Biochemist: A tyrosine just short of the C-terminus marks one edge of this site on YwjG, an uncharacterized Bacillus subtilis protein.

The target sequence is MLKIFTTQLTGIFSRIQDKESDAIEDGARLLAQAVISGHSIYLYGANELQGVFYEATESKEPFPSVKAFPENAEEVTESDRVLMFCSGTGTAEEQELAKELYEKGAGVVCVSPAAKDSAGIEQYCDVHIDSKLKMPLVPDEDGTRYGFPSLMTALYVYHALSFTLKEILQEYA

Our starting 67-residue minibinder is SIVVRVKEVVENGIFREEDIKLFLPKYKRLSEEEKKEVIEILKKGKSETKDEERKEALQEFIEIGEQ

Co-folded model of the target and the binder:
Amino acid sequence: MLKIFTTQLTGIFSRIQDKESDAIEDGARLLAQAVISGHSIYLYGANELQGVFYEATESKEPFPSVKAFPENAEEVTESDRVLMFCSGTGTAEEQELAKELYEKGAGVVCVSPAAKDSAGIEQYCDVHIDSKLKMPLVPDEDGTRYGFPSLMTALYVYHALSFTLKEILQEYA
Amino acid sequence: SIVVRVKEVVENGIFREEDIKLFLPKYKRLSEEEKKEVIEILKKGKSETKDEERKEALQEFIEIGEQ
């Protein structure tokens, strides 16, 4: 089972690297605008995806200018940027939040699997990065599946953004 | 409004050619008055910078916006 999981997970990372590099660059450039101008990057993580915020703030290599997404979205200004790690393709509540931020003019980067008909969160972001995780990775005996590494795939995208942001910020140094 | 975001990016000297695709979709949905305001911000930024790459990027956005 671990070999299947590892193969599938490695495949997801490779597809993100191969297919999402332009979106990752665009997202990192949008986030860099807040860092350079002295504003905030508000990080939203749904449920277990709050673990990305811990990585961003508690690791030895913290993500610059990050704050926890506020309870009241009115605190987010047009000069701030938002990084959202959403549930699935984005819940109705998450989509309404993203729409509010997007229409306000805040720069919104969303990370989630892409919706088939583009009806998900991606319609309300400046940049959408497809995390490629749509279903559990390991088949069980009864035809069901288990092993849904949502935080692992989110952290892969997070690190890709972090490395790219570092390169972009060096252009301004 | 995206007008505020454009103004901040231009005035801080951080506008790059790669930013055009991030601003254009929202720019196209602005009112004619707001579009004019953005164009004025871009032209002022172009006149104030000595960086030739920034001048070219600002000019590119101005040309697209005035189409």
């Amino acid at each position: 089972m671990l070999k299947i999981f590892t193969t599938q997970l490695t495949g997801i990372f490779s597809r993100i690297q191969d297919k999402e590099s332009d979106a990752i660059e665009d997202g990192a450039r949008l986030l860099a605008q807040a860092v350079i101008s002295g504003h905030s990057i508000y990080l939203y993580g749904a449920n277990e995806l709050q673990g990305v915020f811990y990585e961003a703030t508690e690791s030895k290599e913290p993500f610059p200018s990050v704050k926890a997404f506020p309870e009241n979205a009115e605190e987010v200004t047009e000069s701030d940027r938002v990084l959202m790690f959403c549930s699935g393709t984005g819940t109705a509540e998450e989509q309404e939040l993203a729409k509010e931020l997007y229409e306000k003019g805040a720069g919104v980067v969303c990370v989630s699997p892409a919706a088939k008909d583009s009806a998900g969160i991606e319609q309300y972001c400046d940049v959408h990065i497809d995390s490629k995780l749509k279903m559990p990775l390991v088949p069980d005996e009864d035809g069901t599946r288990y092993g849904f590494p949502s935080l692992m795939t989110a952290l892969y995208v997070y690190h890709a953004l972090s490395f790219t942001l570092k390169e972009i910020l060096q252009e301004y140094a | 409004s995206i007008v505020v975001r454009v103004k901040e990016v231009v005035e801080n000297g951080i506008f790059r050619e790669e930013d055009i695709k991030l601003f254009l979709p929202k720019y196209k949905r602005l009112s004619e008055e707001e579009k004019k305001e953005v164009i004025e911000i871009l032209k002022k930024g172009k006149s104030e910078t000595k960086d030739e790459e920034r001048k070219e990027a600002l000019q590119e956005f101005i040309e697209i916006g005035e189409q």

How do they meet?

Structural biologist: Every structure and ranking here is predicted by a model, not measured. The binder's first helix lies along target Gln33, Ser37, Glu78 and Ser79. The following loop reaches that tyrosine, Tyr172, and the second helix runs from target Asp26 and Leu30 to Tyr102 and Asp126.

Biochemist: What do the binder swaps Arg5Tyr, Val9Gln and Arg16Asp do?

Structural biologist: They rank far worse than the start, which remains the working design. The first helix loses Arg5's salt bridge to target Asp126, and the loop puts an acid where Arg16 pairs with target Glu171. Either could hurt, but the new pose is unreliable.

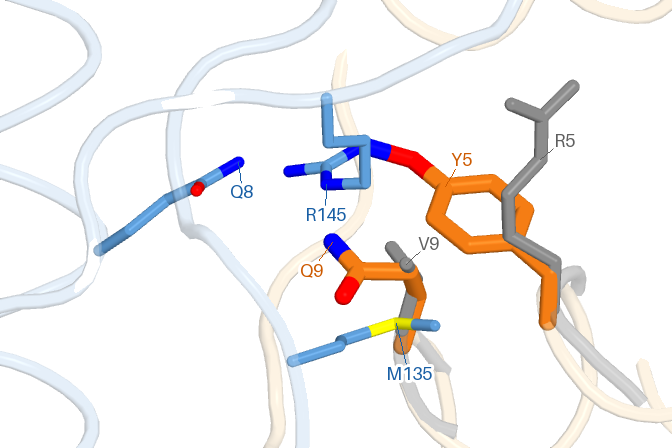
Arg5Tyr and Val9Gln, with the old binder overlaid on the new pose, old side chains gray, new ones orange, and target Gln8, Met135 and Arg145 blue. Dashes in these pictures mark polar contacts in a single prediction; the text goes by what most predictions agree on, which may be fewer bonds.

Biochemist: How about Arg5Lys, with Leu22Arg and Arg29Met in the second helix?

Structural biologist: That ranks far worse too, with no dependable pose. Binder Leu22 normally rests on target Asp26 and Leu30, and a charge may suit that partly greasy spot poorly, though no swap is isolated.

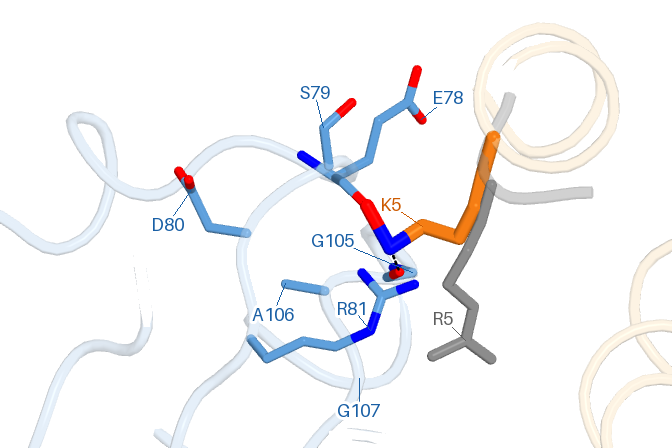
Arg5Lys, shown with target Glu78, Arg81 and Gly105.

Biochemist: And Val9Tyr, Arg16Gln and Glu18Gln?

Structural biologist: The trio ranks worse. It puts a bulky ring at the position facing target Gln33 and removes the charges beside target Glu171 and Arg29. Its placement is too uncertain to show which matters.

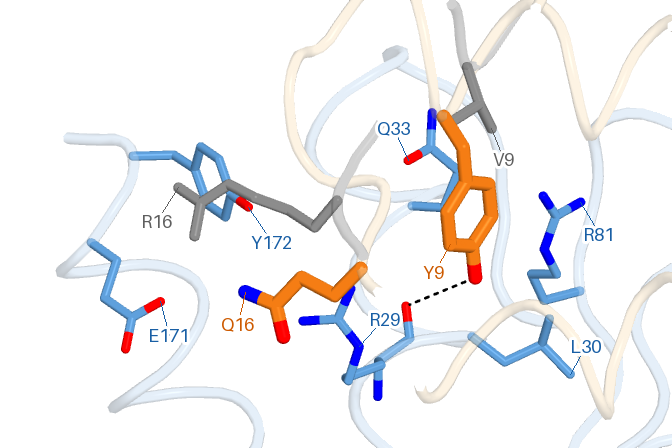
Val9Tyr and Arg16Gln, with target Gln33, Glu171 and Tyr172.

Biochemist: What comes of Glu8Asp, Lys26Arg and Arg29Lys?

Structural biologist: This round ranks far better and becomes the working design. On the second helix, Arg26 keeps lysine's salt bridge to target Asp126 and hydrogen bond to the Tyr102 backbone, while adding a bond to the Ala106 backbone and contact with Gly105. Arginine's broad tip can donate hydrogen bonds in several directions, which plausibly helps. The other swaps may contribute: binder Asp8 still bonds to target His39 and Ser79, while Lys29 only grazes target Tyr102.

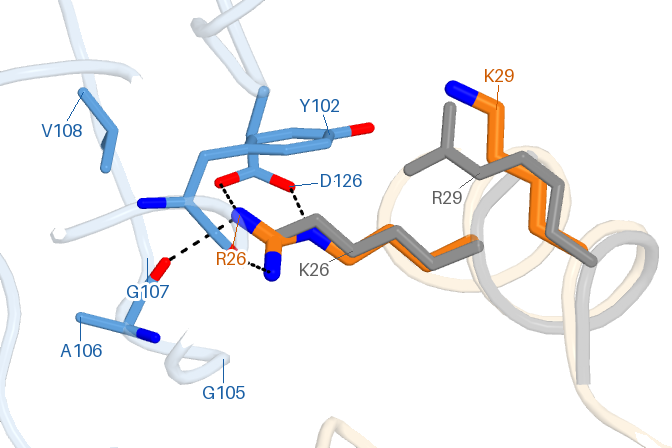
Lys26Arg and Arg29Lys, with target Tyr102, Gly105, Ala106 and Asp126.

Biochemist: What about Val9His alone?

Structural biologist: It ranks worse. Histidine touches target Gln33 as valine does, but binder Asp8 trades its bonds to target His39 and Ser79 for one to Ser37. The ring may nudge the first helix.

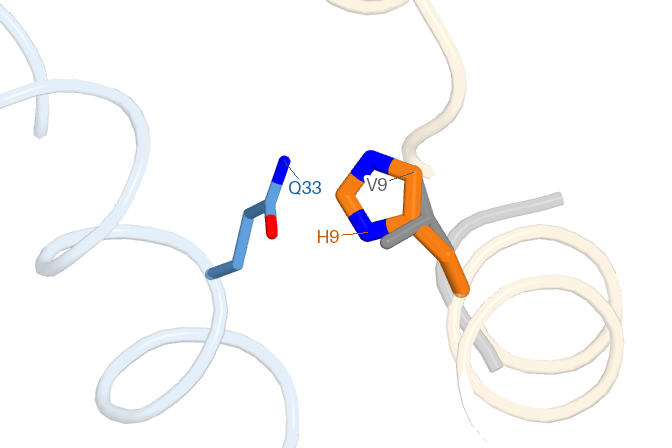
Val9His beside target Gln33.

Biochemist: And Val4Pro, early in that helix?

Structural biologist: The ranking hardly moves. Proline keeps the contact with target Glu78, and a helix's first turn often tolerates it. The working design retains valine.

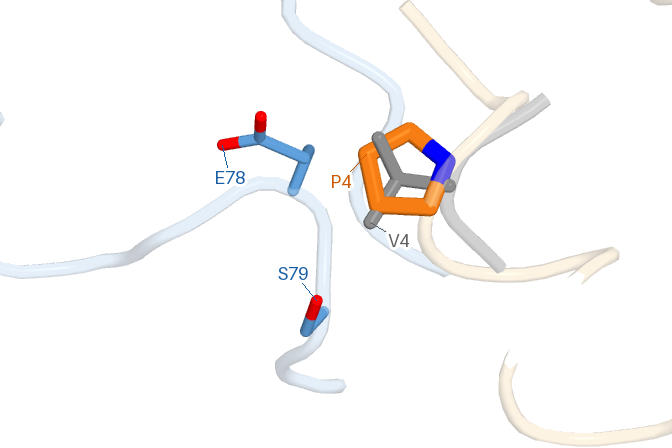
Val4Pro, with target Glu78 and Ser79.

Biochemist: How do Asp8Lys, Val9Leu and Arg16Lys fare?

Structural biologist: Together they rank far worse. Leu9 still meets target Gln33 and Lys16 pairs with target Glu171, but Lys8 loses the hydrogen bonds to target His39 and Ser79. I suspect that replacement of a short acceptor with a long, positive donor.

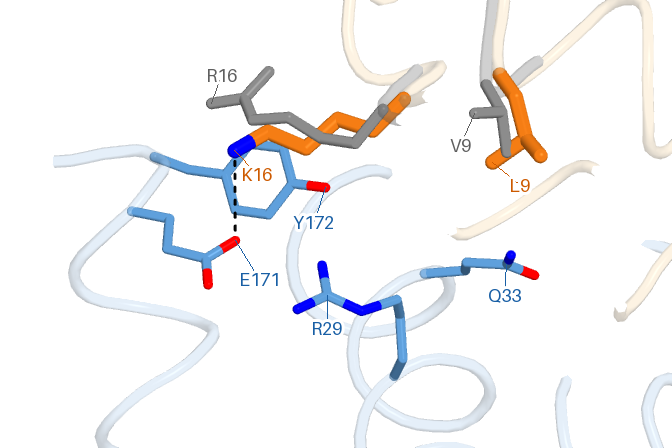
Arg16Lys and Val9Leu, with target Arg29, Gln33, Glu171 and Tyr172.

Biochemist: What happens with Arg5Ser, Ile14Leu and Asp19Leu?

Structural biologist: The variant ranks far worse and cannot be placed reliably. Serine lacks the reach and charge to pair with target Asp126, and Leu19's side chain cannot hydrogen-bond to target Gln33. Leu14 also reshapes the loop residue that covers target Ile36. Any of these could contribute.

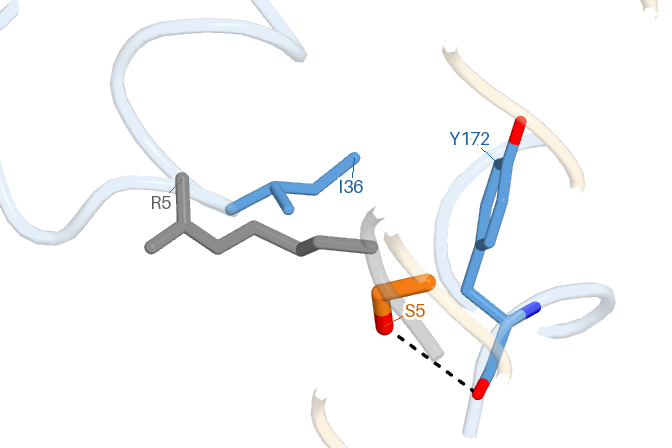
Arg5Ser, with the old binder overlaid on the new pose and target Ile36 and Tyr172 drawn.

Biochemist: And Asn12Thr, toward the end of the first helix?

Structural biologist: It ranks better and joins the working design. Threonine keeps the contact with target Ser37 and adds Ile36, whose hydrophobic side chain probably suits its methyl group. Binder Asp8 loses its bond to target His39, so that bond seems dispensable.

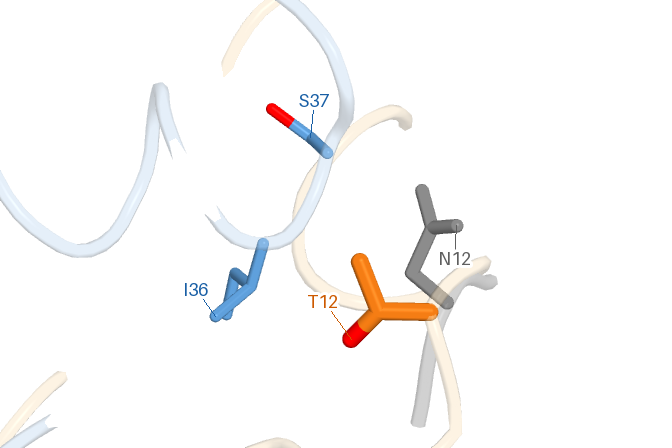
Asn12Thr beside target Ile36 and Ser37.

Biochemist: What does Lys50Glu do?

Structural biologist: It ranks about level and is not kept. This loop position makes no lasting contact with the target, whichever charge it carries.

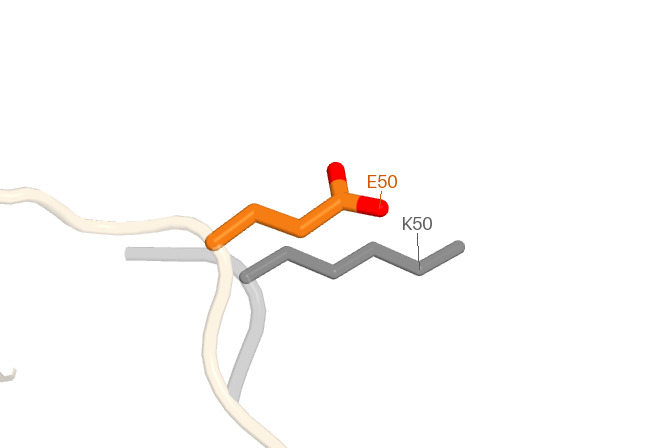
Lys50Glu, with no target residue near enough to draw.

Biochemist: How about Val9Leu, Thr12Asn and Arg54Gln?

Structural biologist: Roughly a tie, so the working design stands. Asn12 gives up target Ile36, Leu9 stays on target Gln33, and Gln54 in the fourth helix loses a glancing touch on target Tyr172. Something may offset the loss of threonine, but the contacts don't identify it.

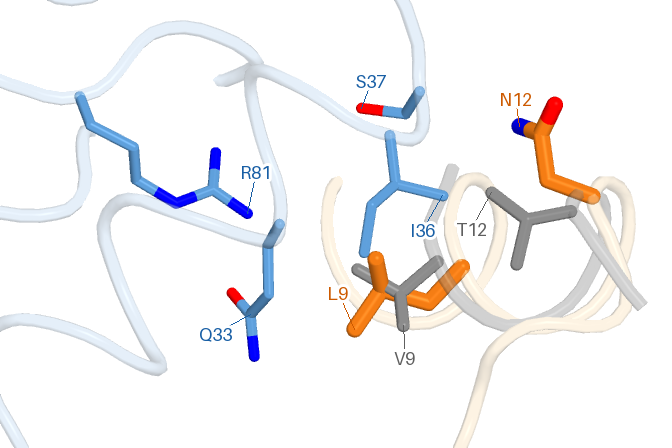
Val9Leu and Thr12Asn, with target Gln33, Ile36, Ser37 and Arg81.

Biochemist: And Asp19Trp, in the second helix?

Structural biologist: The ranking is essentially unchanged, and aspartate stays. Tryptophan loses the hydrogen bonds to target Gln33 and Tyr172 without finding a steady partner. The binder shifts, however, bringing Arg5 against target Ala106 and Gly107, which may compensate.

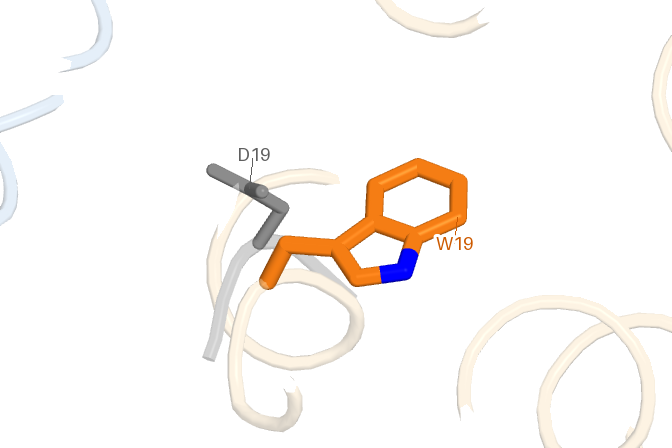
Asp19Trp, with the old binder overlaid on the new pose and no target residue near enough to draw.

Biochemist: What about Arg26Lys by itself?

Structural biologist: That ranks far worse. Lysine holds on to target Asp126 and Tyr102 but loses Ala106 and Gly105, and binder Arg5 loses its bond to the Gly105 backbone. Since the charge is unchanged, this round suggests that arginine's shape and extra hydrogen bonding are what count.

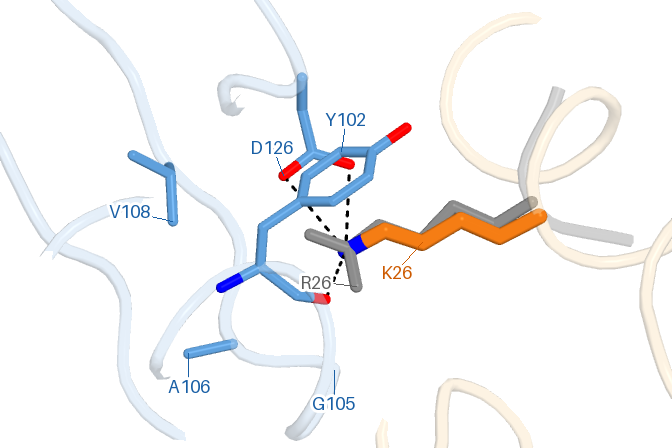
Arg26Lys, with target Tyr102, Gly105, Ala106 and Asp126.

Biochemist: How does Glu18Tyr do, early in the second helix?

Structural biologist: It ranks worse. Glutamate simply lies against target Arg29, whereas tyrosine packs and hydrogen-bonds with both Arg29 and Tyr172. But binder Ile14, Thr12 and Arg5 lose their respective contacts with target Tyr172, Ile36 and Asp126, so the local gain seems to cost more elsewhere.

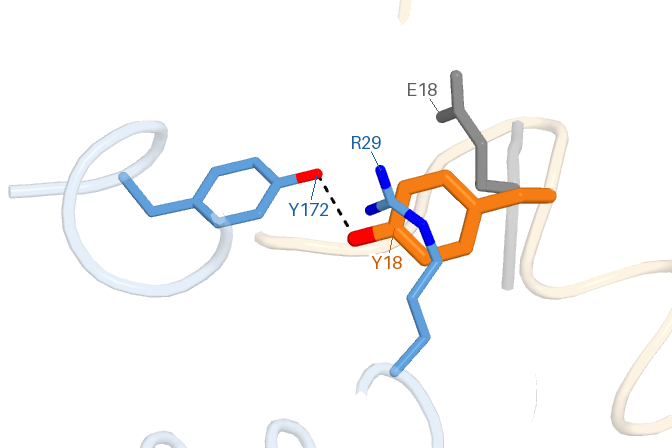
Glu18Tyr beside target Arg29 and Tyr172.

Biochemist: And Arg26Phe?

Structural biologist: Phenylalanine ranks far worse, without a trustworthy pose. Its ring offers neither a charge for target Asp126 nor donors for the nearby backbone, which likely explains the drop.

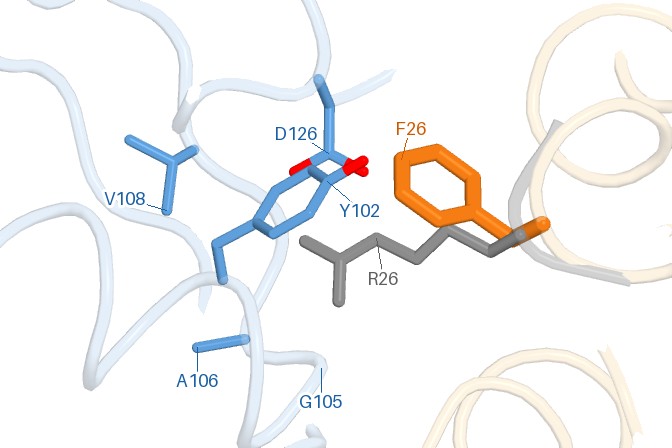
Arg26Phe, with target Tyr102, Gly105, Ala106 and Asp126.

Biochemist: What comes of Val9Leu, Thr12Ser and Gly65Leu?

Structural biologist: The set ranks better, and all three enter the working design. Leu9 stays on target Gln33, Ser12 keeps target Ser37 but not Ile36, and Leu65 in the fourth helix has no steady target contact. Binder Ile14, Arg16 and Asp19 gain packing against target Gln33, Glu171 and Arg29, respectively. The binder may sit more snugly, but no single swap earns the credit.

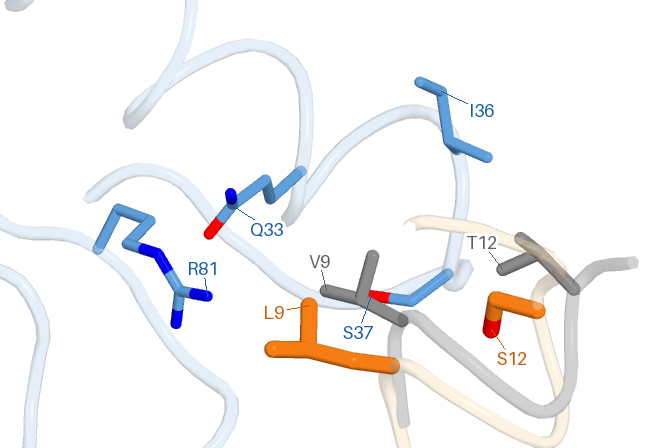
Thr12Ser and Val9Leu, with target Gln33, Ile36, Ser37 and Arg81.

Biochemist: How about Val4Pro, Asp8Asn and Leu9Val?

Structural biologist: They rank about the same and are not carried forward. Pro4 and Asn8 preserve the contacts with target Glu78 and Ser79. The shorter Val9 loses target Gln33, while binder Ser1 and Arg5 gain bonds to the target backbone.

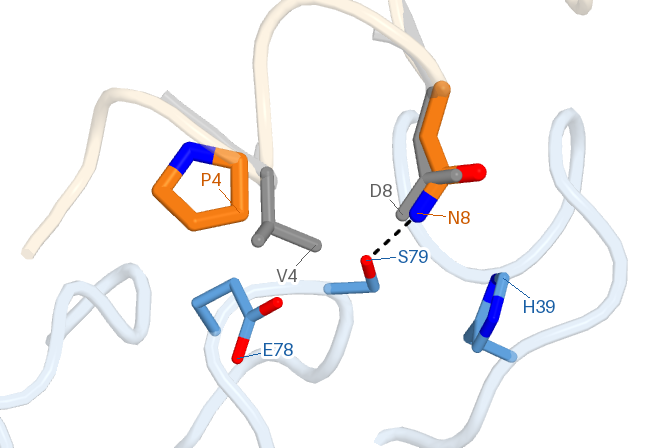
Asp8Asn and Val4Pro, with target His39, Glu78 and Ser79.

Biochemist: And Ile2Thr, Val4Ser and Arg26Leu?

Structural biologist: This round ranks far worse, and its pose is uncertain. Leucine cannot reproduce Arg26's polar contacts, which fits the other losses there. Making binder positions 2 and 4 smaller and polar may also weaken packing against target Gly105 and Glu78.

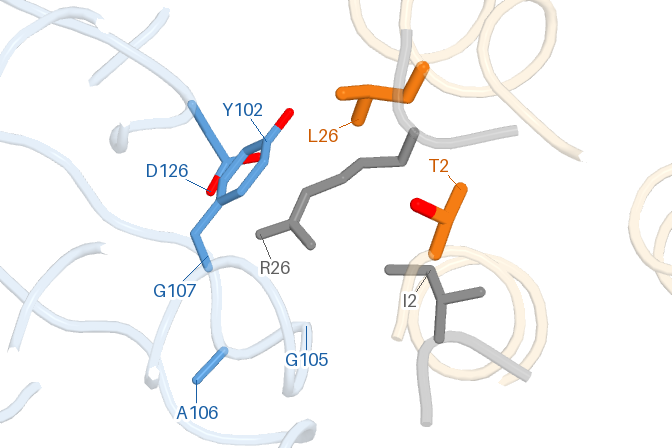
Arg26Leu and Ile2Thr, with target Tyr102, Gly105, Ala106 and Asp126.

Biochemist: What does Asp8Asn do alone?

Structural biologist: It ranks far worse, with no reliable placement. Aspartate bonds to target Ser79, yet asparagine does too when accompanied by binder Pro4 and Val9. The effect seems to depend on its neighbours, and the contacts don't explain why.

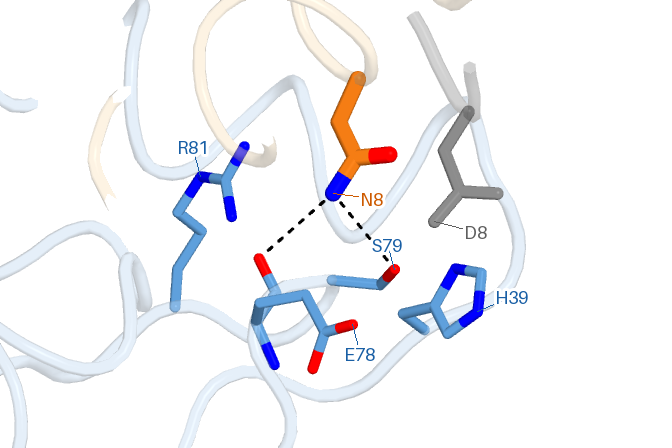
Asp8Asn, with target His39, Glu78, Ser79 and Arg81.

Biochemist: Which design comes out best overall?

Structural biologist: The one carrying Glu8Asp, Val9Leu, Asn12Ser, Lys26Arg, Arg29Lys and Gly65Leu. It ranks far better than the start, and its interface is predicted with moderate confidence.

Its sequence is SIVVRVKDLVESGIFREEDIKLFLPRYKKLSEEEKKEVIEILKKGKSETKDEERKEALQEFIEILEQ

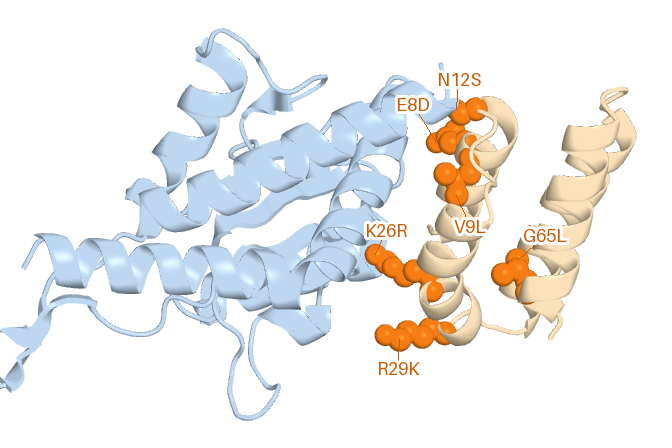
The final complex, with the target pale blue, the binder pale orange and side chains that differ from the start as orange spheres.

Biochemist: So what does this target want from a binder?

Structural biologist: The predictions most clearly favor arginine at binder position 26, pairing with target Asp126 while bonding to the backbone of Tyr102 and Ala106. Along the first helix, they favor aspartate at 8 for target Ser79, leucine or valine at 9 near target Gln33, and a small threonine or serine at 12 against target Ser37.

The modelled interface also rests on hydrophobic Ile14 and Leu22, against target Ile36 and Leu30, and on Arg5 and Arg16, beside target Arg81 and Glu171. Those four binder positions change only alongside other swaps, so their individual worth is less certain.

The predictions disfavor replacing binder Arg26, even with lysine, and putting histidine at 9 or tyrosine at 18. Removing the acid at 8 is risky, and extra contacts at one position seem to help only if the rest of the interface stays seated.